# Designing a minibinder for a Mucilaginibacter protein

The target is a nucleotidyltransferase domain-containing protein from Mucilaginibacter, or possibly one domain of it.

Target sequence: MLTFNNRGLLIPENIIPSTLEEFEIEFAINEDKRSQLFEQYKLYCHSLKAVCDNKPITQWIDGSYVTKSKNPSDIDLVFFLDHETVKTKEKELKQFIYPQSMALYGIDAYIIVIYPHNNKYAYHTDADKAYWIDHFGNTKPNRSRKKIPKGFLEIII

The site spans helical residues from E90 to Q100 and from Y123 to D134, along with strand residues D108, Y110 and V113 and nearby loops. The binder is an 80-residue, four-helix miniprotein.

Starting design: MYGVQFLEEMADYLPEEKREKVKEFVEFVKEHGDKDSEKYGRIMKRFMRRFYRELERKVIEKGNEEKLIILESLKGQFLR

Co-folded model of the target and the binder:
């Protein structure tokens, strides 16, 4: 069961493990725009999994869609892929990241590339994870330039 | 090719003195990137603001549509 503060933001202010079922129940029902976005999200996930040979894919999901806001316009996410898959499937993966993912599905998405810790690029993974944790763990600055801490979802698809 | 990996791979498109700034940034990310994500984000924003146009021009000159898409995506990540 997901918990929200008085501003309609997820709590605790951390990465919140969840499931596709919980995600749908908590955010996709009882509003036409949310239901339409969720149908596109399912198509996105199905196609992404097919390109990646149906391997499990971890996503972090953020944005107004995972708040109490009415009529969010998109779903914000990042997903993790190992570096060999990214290298091998680079051309096919473009449809699943901004800007094509937004045009095709209404999904504002980016990839965190996983390098093993014995790889010379392992520090890329660590830096990218830290960046997105900070970015997703706060609201965008408002007119007063204030950021408000919040939680975001982790879902394995 | 995402985030700092993109910068490392695109560094050869920049003048030599600017490559030194990329090297300094890469060393920072190796040592502190996972501990100071705010500084990482600020440096990336600053780097993209300063060099985005030069990188875009060079990528167009080489006719690399795939890297142009990636560069536009990074603009969305750091300059929106």
């Amino acid at each position: 069961m997901l918990t929200f503060n008085n501003r309609g933001l997820l709590i605790p202010e951390n990465i919140i493990p969840s499931t596709l079922e919980e995600f749908e129940i908590e955010f996709a029902i009882n509003e036409d725009k949310r239901s339409q976005l969720f149908e596109q999200y399912k198509l996105y996930c199905h196609s992404l999994k097919a390109v990646c040979d149906n391997k499990p894919i971890t996503q972090w999901i953020d944005g107004s869609y995972v708040t109490k806001s009415k009529n969010p316009s998109d779903i914000d996410l990042v997903f993790f892929l190992d570096h060999e898959t990214v290298k091998t499937k680079e051309k096919e993966l473009k449809q699943f990241i901004y800007p094509q993912s937004m045009a095709l599905y209404g999904i504002d998405a980016y990839i965190i590339v996983i390098y093993p810790h014995n790889n010379k690029y392992a520090y890329h993974t660590d830096a990218d994870k830290a960046y997105w944790i900070d970015h997703f763990g706060n609201t965008k600055p408002n007119r007063s330039r204030k950021k408000i801490p919040k939680g975001f979802l982790e879902i394995i698809i | 090719m995402y985030g700092v990996q993109f910068l490392e791979e695109m560094a050869d498109y920049l003048p030599e003195e600017k490559r030194e700034k990329v090297k300094e940034f890469v060393e920072f990310v190796k040592e502190h990137g996972d501990k100071d994500s705010e500084k990482y984000g600020r440096i990336m924003k600053r780097f993209m603001r300063r060099f985005y146009r030069e990188l875009e021009r060079k990528v167009i000159e080489k006719g690399n549509e795939e890297k142009l898409i990636i560069l536009e995506s990074l603009k969305g990540q750091f300059l929106r």

All structures and binding effects here are computed, and none has been measured. Each mutant is built from and compared with the working design, the best one so far.

## The binder's N-terminus and helix 4

Q: For predicted binding, is the Y2→S, Q77→R mutant an upgrade or a downgrade?

A: A large upgrade, and both mutations enter the working design. In the binder's N-terminal loop, Y2 rests on target V86 and V113, whereas serine hydrogen-bonds to target H124. In helix 4, R77 keeps glutamine's packing against target Y110, Y131 and W132, adding a salt bridge to D128 and a backbone hydrogen bond to Y110. Arginine plausibly suits aromatic rings beside an acid, but neither mutation can take sole credit.

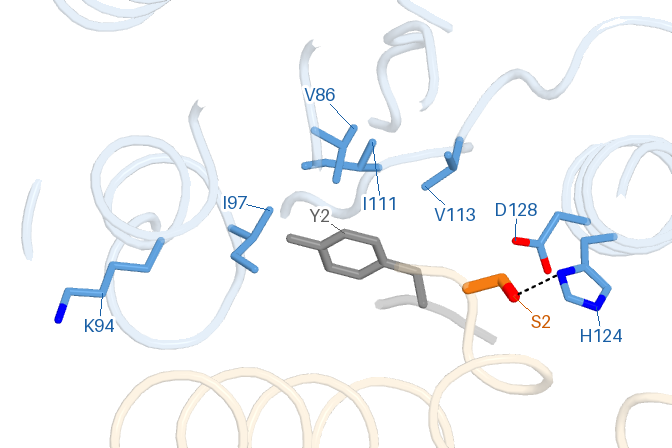
Y2→S near target V86, V113 and H124, with the old side chain gray, the new one orange and target residues blue. Throughout, dashed lines are the polar contacts of just the one model drawn; a bond that most other predictions lack is treated as absent in the text.

Q: Could you check whether G76→S gives the target a stronger predicted partner?

A: No, an equivalent one, so glycine stays. Serine retains this helix 4 position's backbone hydrogen bond to target Y110 and adds contact with Y98, while binder I70 meets target E90. Binder R77 loses its backbone bond to Y110, so gains and losses may cancel.

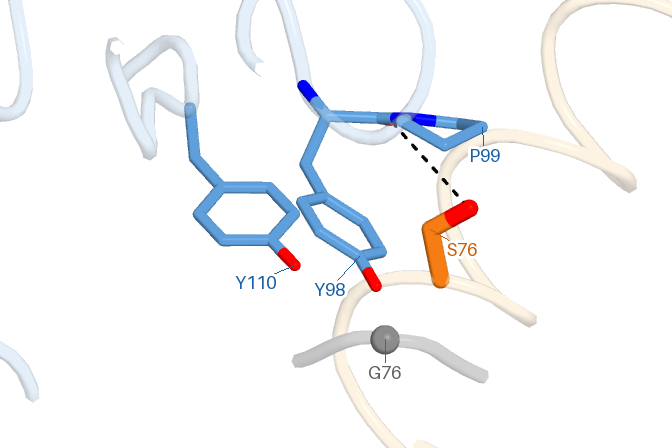
G76→S with target Y98, P99 and Y110.

Q: Might M1→T make this a weaker binder in the model?

A: Yes, a weaker binder, and M1 stays. At the tip of the binder's chain, methionine grazes target V86 and V113, while the shorter threonine brushes only V113. Such faint contacts explain little.

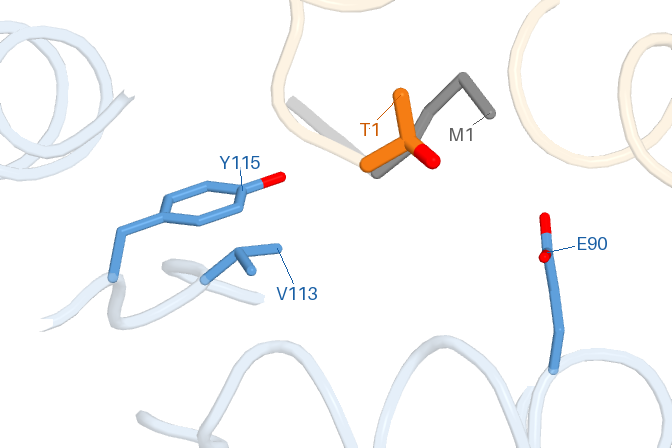
M1→T with target E90, V113 and Y115.

## Around the target's Y123–D134 stretch

Q: How is predicted binding affected by S37→E with R77→M?

A: Very negatively, and both are discarded. Binder S37, early in helix 3, hydrogen-bonds to the backbone of target A130 and Y131 and touches D134. The mutant cannot be placed reliably on the target. Glutamate might repel D134, and methionine cannot replace R77's salt bridge to D128, so either could be responsible.

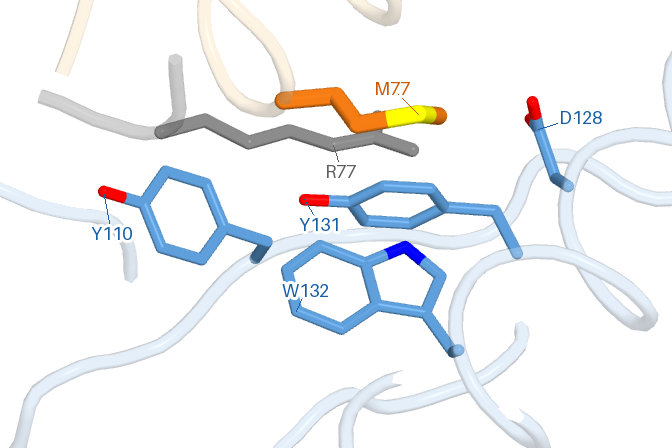
R77→M with target Y110, D128, Y131 and W132.

Q: Is D34→I an upgrade or a downgrade for modelled binding?

A: A large downgrade, so D34 stays. Both aspartate and isoleucine at this helix 2 position lie against target D126, while binder S37 loses its hydrogen bond to the Y131 backbone. Removing an acid beside an acid sounds helpful, but a branched, nonpolar side chain may suit this polar spot poorly. The contacts hardly account for so large a drop.

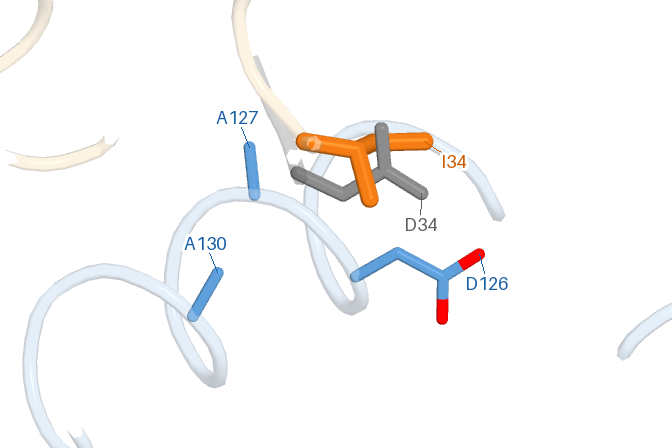
D34→I with target D126, A127 and A130.

Q: Does Y40→Q with E66→M give the target a stronger predicted partner?

A: No, a weaker one, and neither is kept. In helix 3, Y40 lies against target A127 and Y131 and hydrogen-bonds to D128. Glutamine retains only A127, bonding to its backbone, and binder S37 trades its hydrogen bonds for contact with A130. In helix 4, M66 removes a like-charge pairing with target E90 and rests on E90 and K91. Losing the aromatic ring may outweigh that relief, though the effects are not separated.

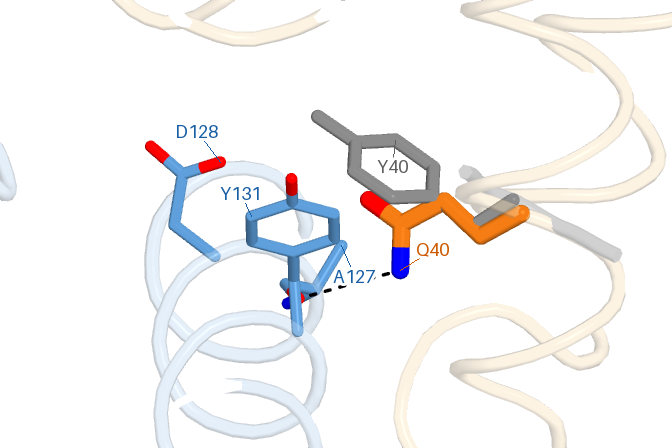
Y40→Q with target A127, D128 and Y131.

Q: Can you tell me whether K30→R is expected to weaken binding?

A: Yes, binding is predicted to weaken, so K30 stays. Lysine and arginine both reach from helix 2 to lean on target Y123. Arginine's broader tip may fit less well, but the unchanged contact offers no clear explanation.

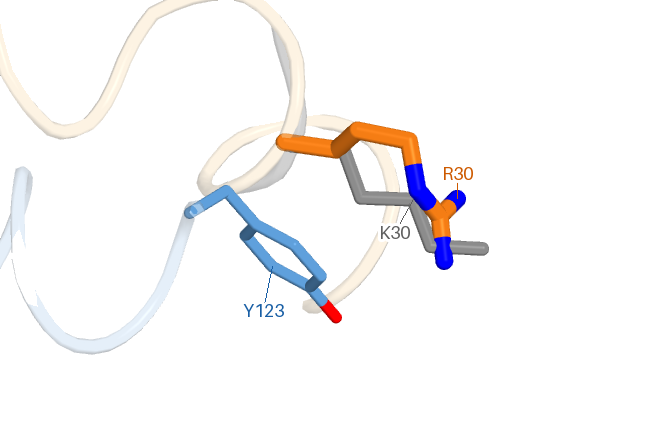
K30→R with target Y123.

Q: What do Q5→M and Y40→R together do to computed binding?

A: They hurt it badly, and both are dropped. Binder Q5, in helix 1, hydrogen-bonds to target Y115 and touches H124. The mutant has no dependable bound structure. Methionine lacks glutamine's polar amide, and arginine lacks the ring that Y40 sets against target Y131, so either loss could matter.

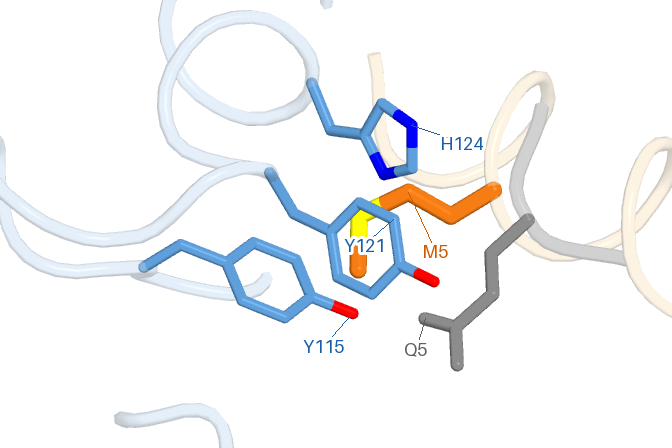
Q5→M overlaid on the working design's pose, with target Y115, Y121 and H124.

Q: Is the S37→P mutant a predicted upgrade or downgrade?

A: An upgrade, and P37 joins the working design. Serine's hydrogen bonds to the backbone of target A130 and Y131 disappear, and proline nestles against A130 and D134. Those bonds therefore seem dispensable. Proline is compact and often fits near the start of a helix, so it may steady helix 3 where it meets the target.

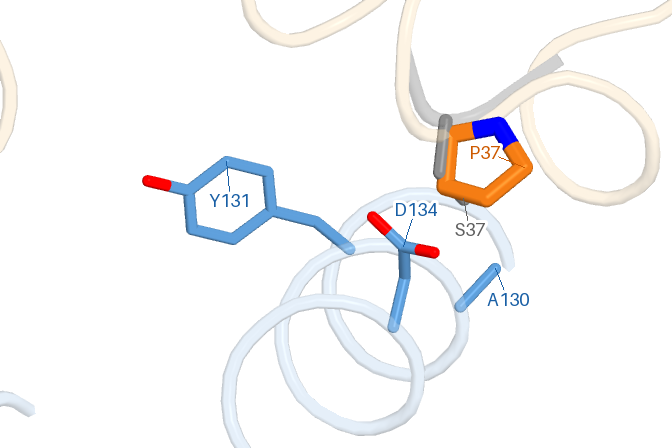
S37→P with target A130, Y131 and D134.

## Helix 4 and the target's aromatic surface

Q: Would you check whether E65→W with R77→N makes a stronger partner in the model?

A: No, a much weaker one, and neither is retained. Binder E65, in helix 4, forms a salt bridge with target K91, as R77 does with D128. The mutant's placement is uncertain. Both replacements are uncharged, and asparagine is probably too short to span target Y110, Y131 and W132, but the blame cannot be divided.

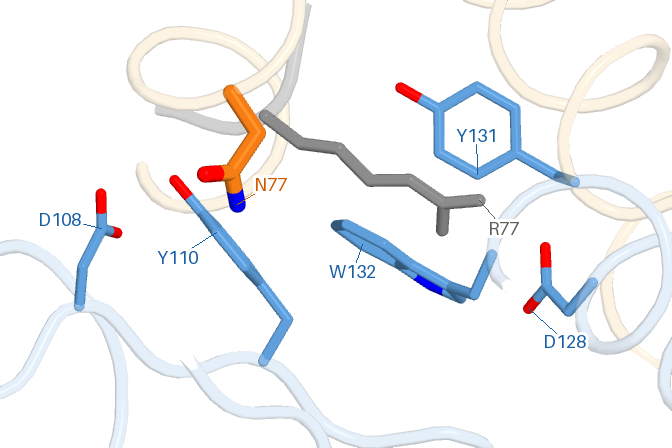
R77→N overlaid on the working design's pose, with target Y110, D128, Y131 and W132.

Q: Might K30→Q with F78→L weaken predicted binding?

A: Yes, greatly, so both are set aside. Binder K30 leans on target Y123, and F78, in helix 4, on target Y131. No trustworthy complex emerges for the mutant. Glutamine is shorter than lysine and leucine lacks a flat ring, so either might cover its tyrosine less well.

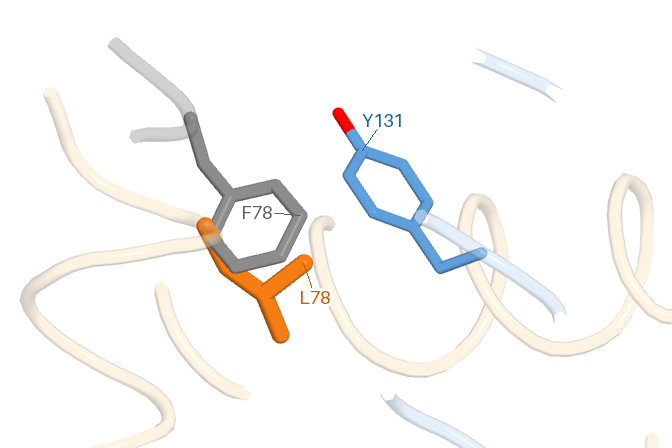
F78→L with target Y131.

Q: How does P37→L affect expected binding?

A: Very negatively, and proline stays. Proline's fit against target A130 and D134 gives way to a mutant with no convincing binding position. Alongside the results for serine and glutamate, this suggests that binder position 37 has room only for a compact side chain.

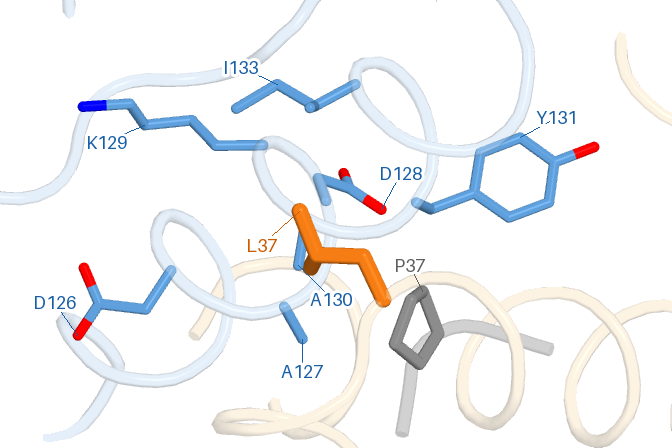
P37→L overlaid on the working design's pose, with target D126 through Y131 and I133.

## Helix 1 and the edges of the interface

Q: For computed binding, is M10→N an upgrade or a downgrade?

A: An upgrade, and N10 is carried forward. Neither side chain at this helix 1 position makes lasting contact with the target. Binder S2 and V4 stop packing against target H124, and binder Q5 leaves target Y121. The helix may settle differently, but the contacts do not explain the gain.

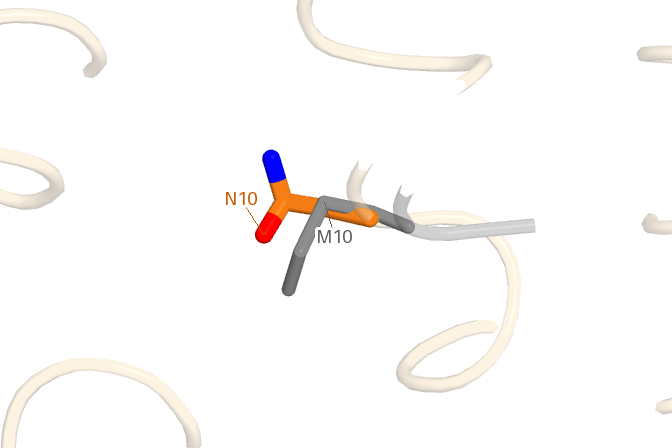
M10→N, with no target residue close enough to draw.

Q: Does G3→A with H32→Y offer the target a stronger predicted partner?

A: No, a weaker one, so neither is adopted. These positions, in binder helices 1 and 2, have no persistent target contact before or after. Binder S2 and V4 regain target H124, and Q5 regains Y121, but binder E8 loses its hydrogen bond to target Y123. That bond may be worth more than the recovered packing.

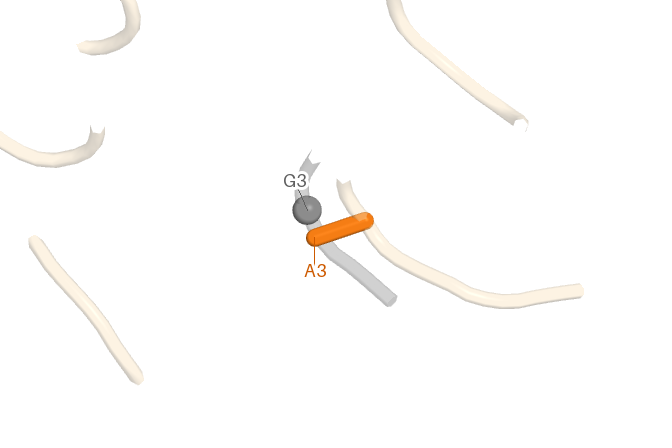
G3→A, with no target residue close enough to draw.

Q: Could you tell me if E54→D with R57→E weakens modelled binding?

A: Not weaker, just equivalent, and the working design is unchanged. Both helix 3 positions stay clear of the target, which probably explains why even a charge reversal is tolerated. Binder V4 picks up target H124 with no evident benefit.

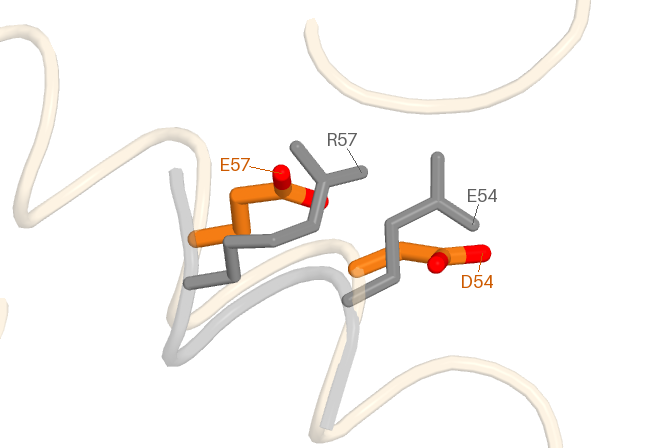
E54→D and R57→E, with no target residue close enough to draw.

Q: How is predicted binding affected by Q5→Y with G41→M?

A: Negatively, and both are left out. Y5 lies against target Y121 and H124 but gives up glutamine's hydrogen bond to Y115. In helix 3, M41 presses on target Y131, which glycine only skims. Binder M1 gains a backbone hydrogen bond with target I111, and S2 and V4 touch H124. The lost Y115 bond or crowding at position 41 may outweigh these additions.

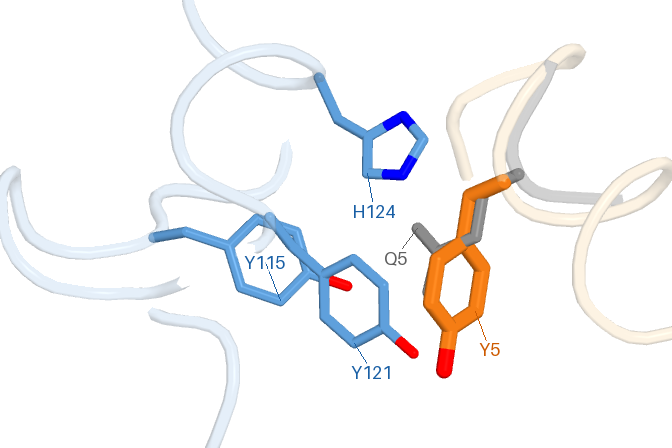
Q5→Y with target Y115, Y121 and H124.

## What this target wants from a binder

The best design carries Y2→S, M10→N, S37→P and Q77→R. It is predicted to bind far better than the start, with a confidently modelled interface.

Final sequence: MSGVQFLEENADYLPEEKREKVKEFVEFVKEHGDKDPEKYGRIMKRFMRRFYRELERKVIEKGNEEKLIILESLKGRFLR

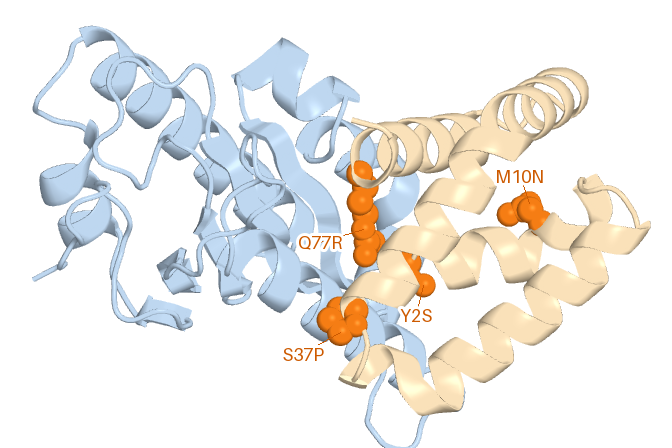
The final complex, with the target pale blue, the binder pale orange and side chains that differ from the start as orange spheres.

The predictions favor a long, positive side chain at binder position 77, lying across target Y110, Y131 and W132 and pairing with D128. Binder R80 likewise pairs with target D108, and aromatic Y40 and F78 cover target Y131. Binder Q5 and E8 supply hydrogen bonds to target Y115 and Y123, with V29 and K30 resting on Y123. Support for positions 5, 40, 77 and 78 comes from paired mutations, so their individual weight is uncertain.

Single mutations favor compact proline at binder position 37, against target A130 and D134, along with M1, N10, K30 and D34. The predictions argue against bulk at 37, isoleucine at 34, arginine at 30, and removing the aromatic rings or salt bridges. Added contact alone is a poor guide, since several mutants touch the target in new places without any predicted gain.